Designing a nanobody against Rhodococcus sigma-70, region 4

The target is region 4 of sigma-70 from Rhodococcus: MSFNDHDDAADLGRARVVVDEAGAAGLARRPWQHPGQPASDGDLVRFTAWTARDARTTDPAVVGAGLRLLASARAELDQSEAGLLFAARGAGMTWTQIADALGLSSAQAAQQRLNRVLTRVTGPDTES

The starting nanobody, numbered sequentially along its chain: EVQLVESGGGLVQAGGSLRLSCVASGITIKNKAMAWYRQPPGNERDWVATIYGSFTAYADSVKGRFTVSRDNAKNTLYLQMNSLEPEDTATYYCWDAKRDIWGQGTLVTVSS

All structures and binding outcomes here are computed predictions, and none comes from an experiment.

1. The first step pairs K30R in the binder's CDR1 loop with Y52D in CDR2, and it underperforms the starting design by a wide margin in silico. Binder K30 only grazes target E127, whereas Y52 hydrogen-bonds to target Q79 and lies against F86, L118 and V121. The variant cannot be placed reliably. A short, charged side chain facing that hydrophobic patch is the likelier cause, though the swaps are not separated.

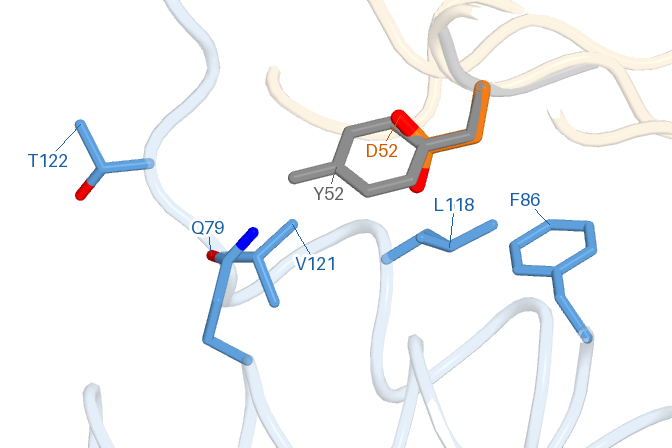
Y52D laid onto the earlier design's pose, with the old side chain in gray, the new one in orange and target Q79, F86, L118 and V121 in blue. Dashes in these pictures mark polar contacts in a single prediction; the text follows the consensus of the predictions, so the two can differ.

2. With F55I in CDR2 and A97Y in CDR3, the modelled interaction gets weaker. Beforehand, binder F55 rests on target F86 and binder A97 on target L118; afterwards the pose is uncertain. Tyrosine may be too large for the alanine's space, or isoleucine may fit poorly against F86.

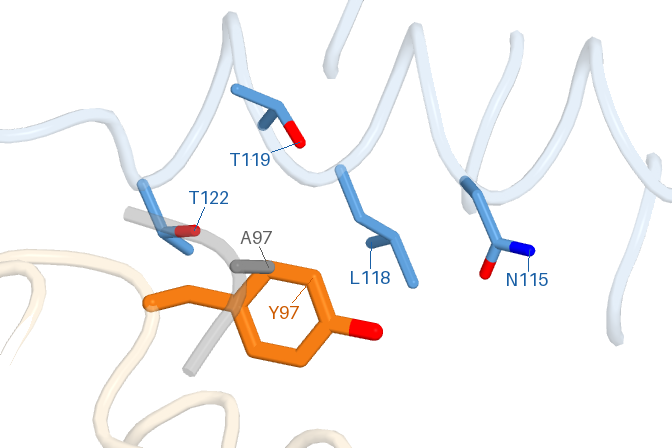
A97Y beside target N115, L118, T119 and T122.

3. Y52D together with A97L underperforms heavily in silico. No dependable pose emerges to show what leucine does near target L118. Y52D is common to this step and step 1, which points to the loss of the ring, although A97L may add to the cost.

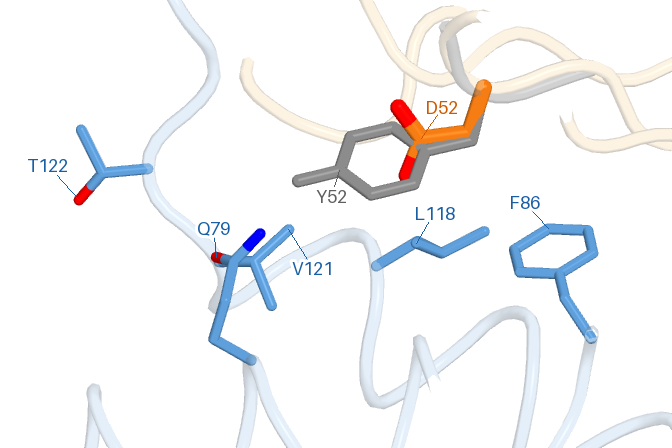
Y52D superimposed on the earlier pose, among target Q79, F86, L118 and V121.

4. The single CDR2 swap A57V makes the modelled interaction weaker. The alanine sits against target F86, and the valine variant has no trustworthy placement. Valine adds only two methyl groups, so this position probably has little room to spare.

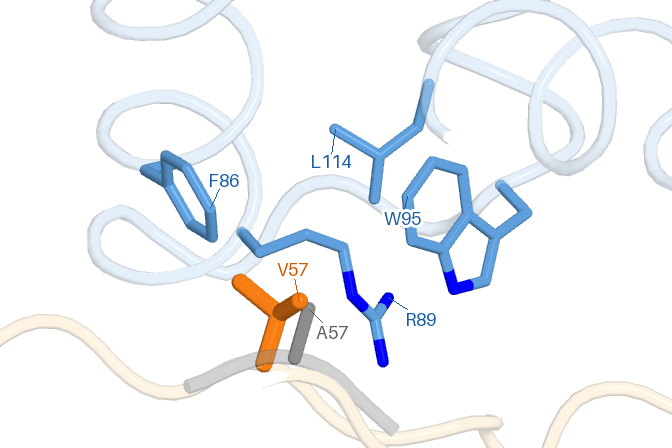
A57V with target F86, R89, W95 and L114.

5. Combining F55I and Y58T in CDR2 gives a design that underperforms in silico. Binder Y58 hydrogen-bonds to target R89 and W95 through its backbone, which threonine could in principle also do, but the new pose is too uncertain to tell. F55I, shared with step 2, may be responsible, though neither swap is tested alone.

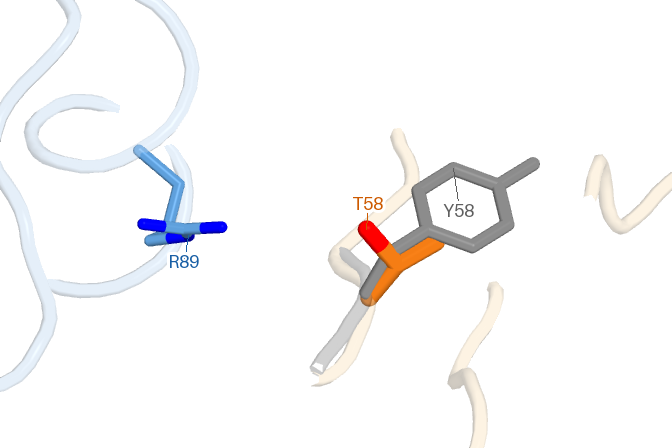
Y58T next to target R89.

6. A59D, in CDR2, outperforms the starting design in silico and becomes the current lead. Alanine only brushes target W95 and Q111, while aspartate reaches far enough to hydrogen-bond to the Q111 amide. Binder A57 also gains contact with target W95, so the benefit could come from the bond or from a better-seated loop.

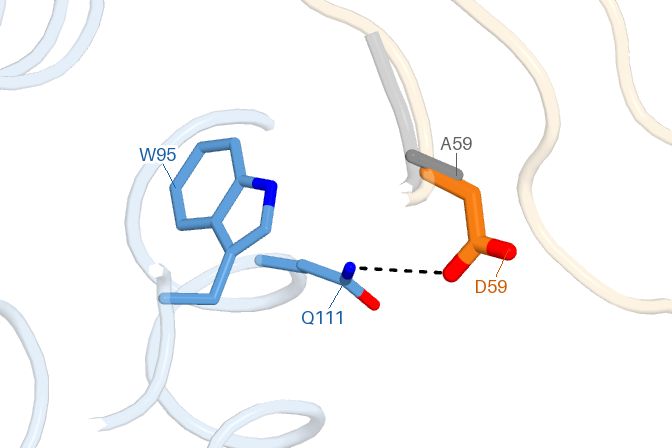
A59D near target W95 and Q111.

7. When F55L is added, the modelled interaction gets stronger, and the swap joins A59D in the current lead. Both side chains lie against target F86, so the contacts do not explain the gain. Leucine stays hydrophobic and may simply fit against that ring more comfortably.

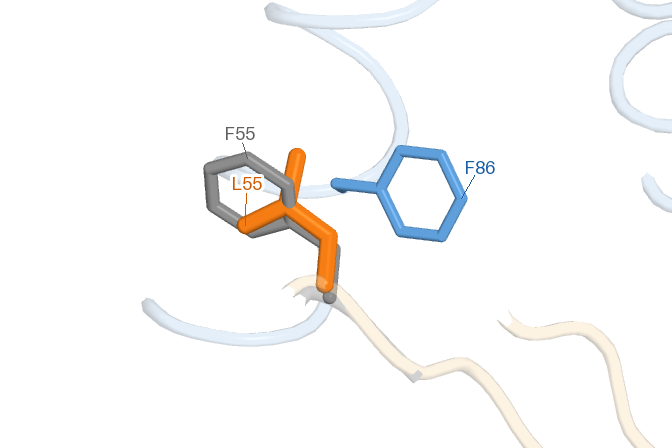
F55L alongside target F86.

8. T50D, in CDR2, underperforms the current lead in silico. The threonine's hydrogen bond to target N115 disappears, and aspartate lies against target F86 and L118 instead. Binder Y52 picks up contact with target A82, but this apparently cannot pay for a lost bond and a charge among nonpolar groups.

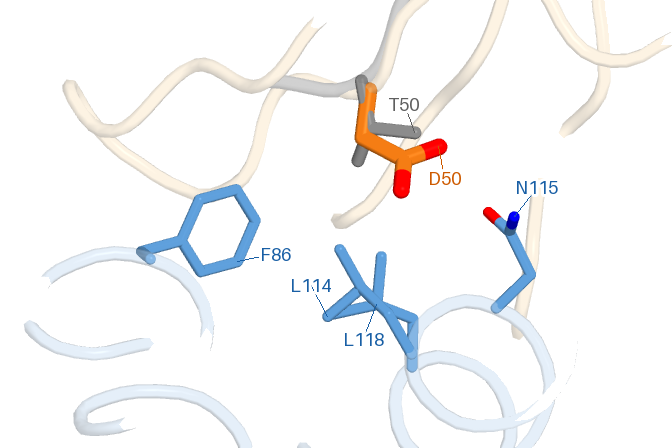
T50D among target F86, L114, N115 and L118.

9. The CDR1 swap T28S leaves the modelled interaction about the same and is not kept. Neither side chain touches the target consistently, so removing a methyl group presumably changes little at the interface.

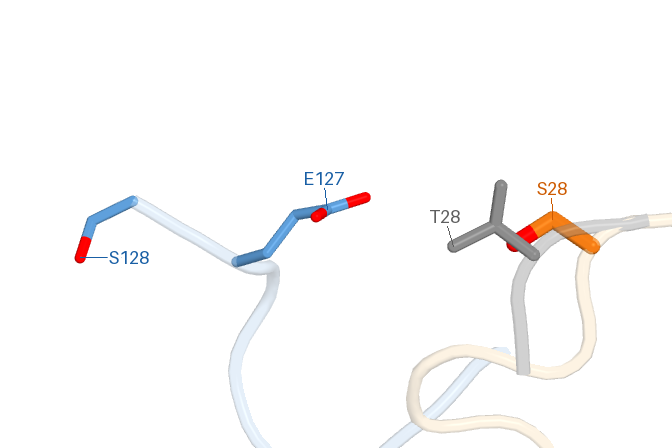
T28S with target E127 and S128.

10. A97P in CDR3 weakens the modelled interaction. Proline keeps the alanine's contacts with target L118 and T119, but the backbone hydrogen bond from binder Y58 to target R89 is lost. Proline restricts the backbone and may shift how the nanobody sits, with the cost appearing in another loop.

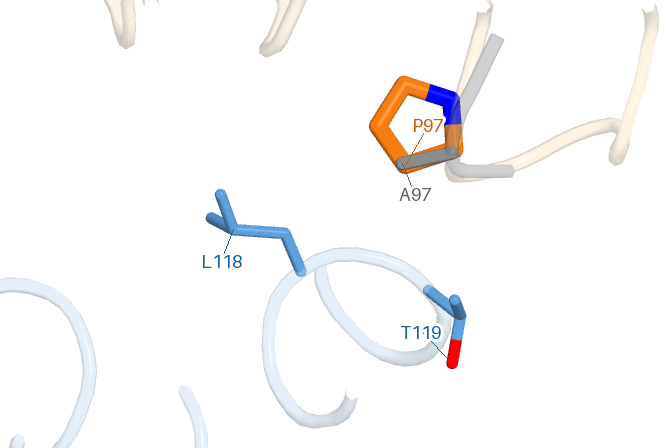
A97P beside target L118 and T119.

11. This step combines A33L in CDR1 with L55Y in CDR2, and the modelled interaction gets much weaker. In the current lead, A33 meets target L118 and L55 meets target F86; the variant has no clear binding pose. Both swaps add bulk, so crowding at either site is plausible.

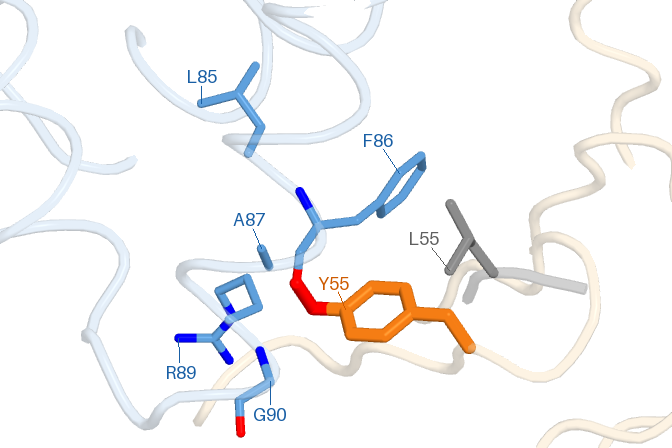
L55Y near target L85, F86, A87, R89 and G90.

12. W95I, in the binder's CDR3, underperforms in silico. The tryptophan covers target N115 and T119, whereas isoleucine makes no lasting contact, and binder A97 also loses touch with target L118. The broad ring seems both to reach the target helix and to hold its own loop in position.

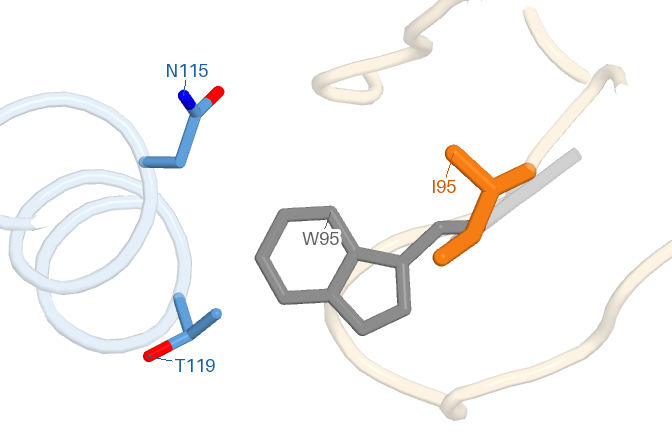
Binder W95I with target N115 and T119.

13. With T50V, the modelled interaction becomes far weaker. Valine has nearly the shape of threonine but lacks the hydroxyl group, and the variant cannot be positioned with confidence. Together with step 8, this suggests that the threonine's hydrogen bond to target N115 matters greatly.

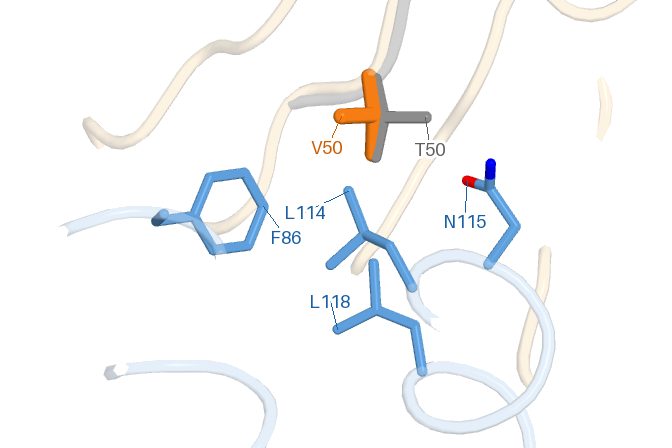
T50V overlaid on the earlier pose, with target F86, L114, N115 and L118.

14. Y52S underperforms the current lead severely in silico. The tyrosine spans target F86, L118 and V121, and with serine no convincing pose is found. Serine is uncharged, so losing the ring appears costly even without the charge introduced in steps 1 and 3.

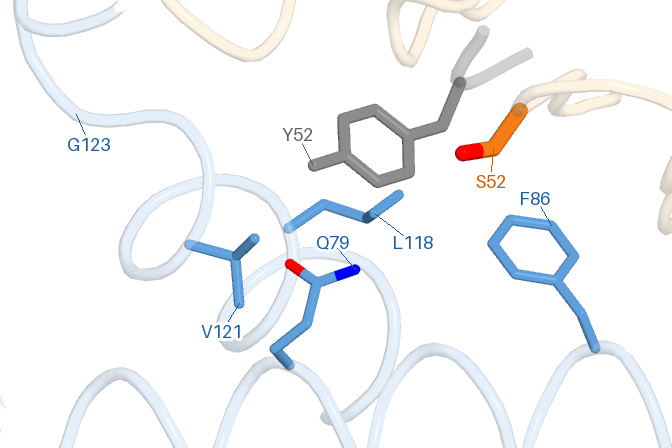
Y52S among target Q79, F86, L118 and V121.

15. T56A, in CDR2, performs about level with the current lead in silico and is not carried forward. Threonine and alanine both merely skim target F86, which suggests that this side chain contributes little.

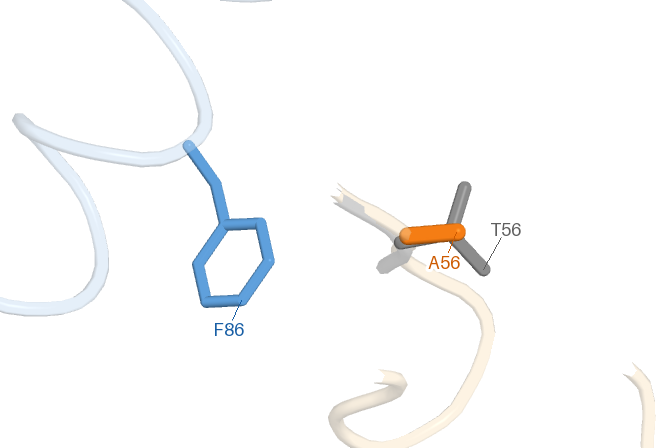
T56A next to target F86.

16. Y52W and T56V, made together in CDR2, outperform the current lead in silico, and both are kept. Tryptophan retains the contacts with target F86, L118 and V121 and extends onto Q79 and A82. Binder V56, like the threonine before it, hardly reaches F86. The larger ring is therefore the likelier source of the gain, but only the pair is tested.

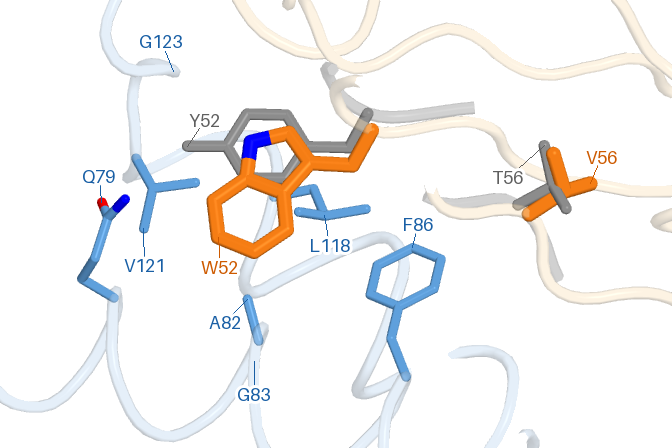
Y52W and T56V with target Q79, A82, F86, L118 and V121.

17. After D59N the modelled interaction is essentially unchanged, and the current lead keeps its aspartate. Asparagine makes only glancing contact with target Q111, without the hydrogen bond. Neither that bond nor the negative charge seems essential in this design, so the bond alone may not explain step 6.

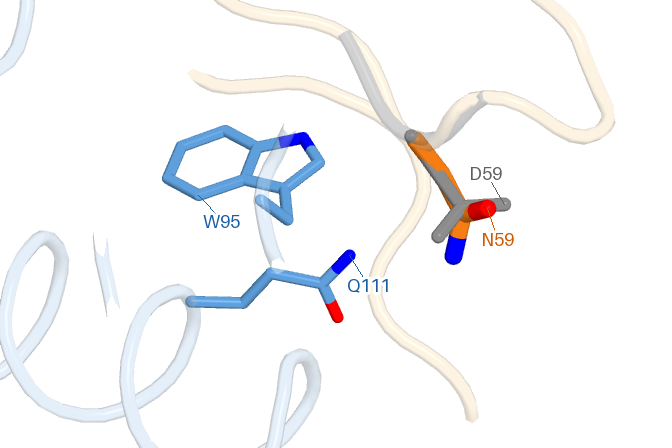
D59N near target W95 and Q111.

18. T50R makes the modelled interaction much weaker. The threonine hydrogen-bonds to target N115, and with arginine there is no reliable pose to inspect. A long, charged side chain probably cannot be accommodated in this largely hydrophobic site.

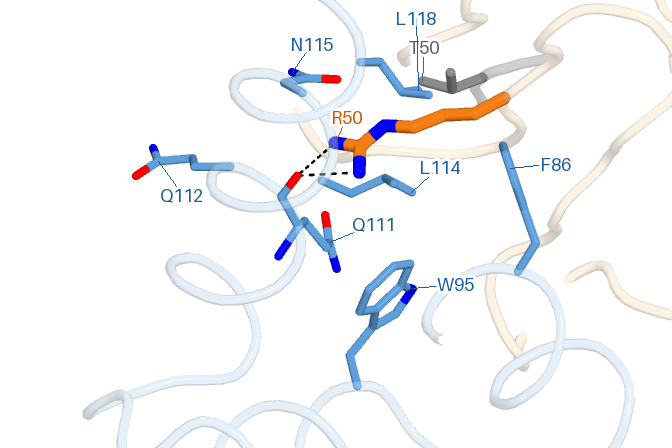
T50R among target F86, W95, Q111, L114, N115 and L118.

The best design overall comes from step 16 and carries Y52W, L55 from F55L, T56V and A59D. It far outperforms the starting nanobody in silico, and its interface is predicted with moderate confidence.

Its sequence is: EVQLVESGGGLVQAGGSLRLSCVASGITIKNKAMAWYRQPPGNERDWVATIWGSLVAYDDSVKGRFTVSRDNAKNTLYLQMNSLEPEDTATYYCWDAKRDIWGQGTLVTVSS

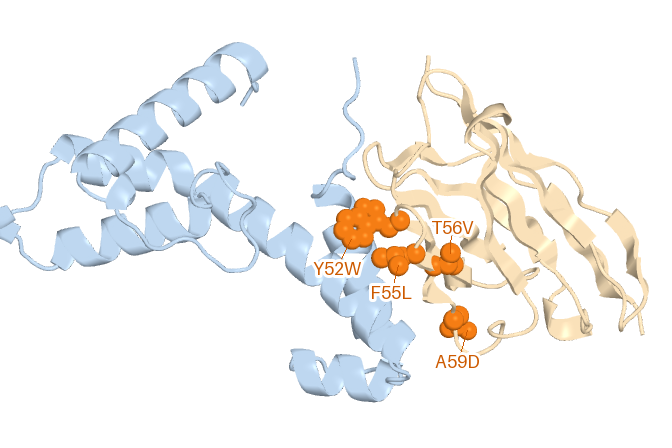
The whole final complex, with the target in pale blue, the binder in pale orange and the side chains that differ from the start as orange spheres.

The predictions favor a binder that covers the target's hydrophobic patch at F86, L118 and V121 with a large aromatic side chain at position 52, tryptophan in the best design. At binder position 55, leucine is preferred to phenylalanine against target F86. Binder T50 supplies a small hydrogen-bonding partner for target N115, and outperforms aspartate, valine and arginine in silico. In CDR3, the binder's W95 provides a broad ring over target N115 and T119.

Around this core, the predictions favor keeping alanine at binder positions 57 and 97, and less certainly at 33, which is changed only as part of a pair. Position 59 suits a short polar residue, either aspartate or asparagine, while 28 and 56 tolerate the modest swaps tried. The final model also retains the backbone hydrogen bonds of binder Y58, the packing of framework W47 against target W95 and Q111, and a salt bridge from binder D60 to target R89, although no step isolates their value.

The changes to avoid, according to these predictions, are shrinking the binder's rings at 52 and 95, removing the hydroxyl or adding charge at 50, enlarging the closely packed alanines, and placing proline at 97.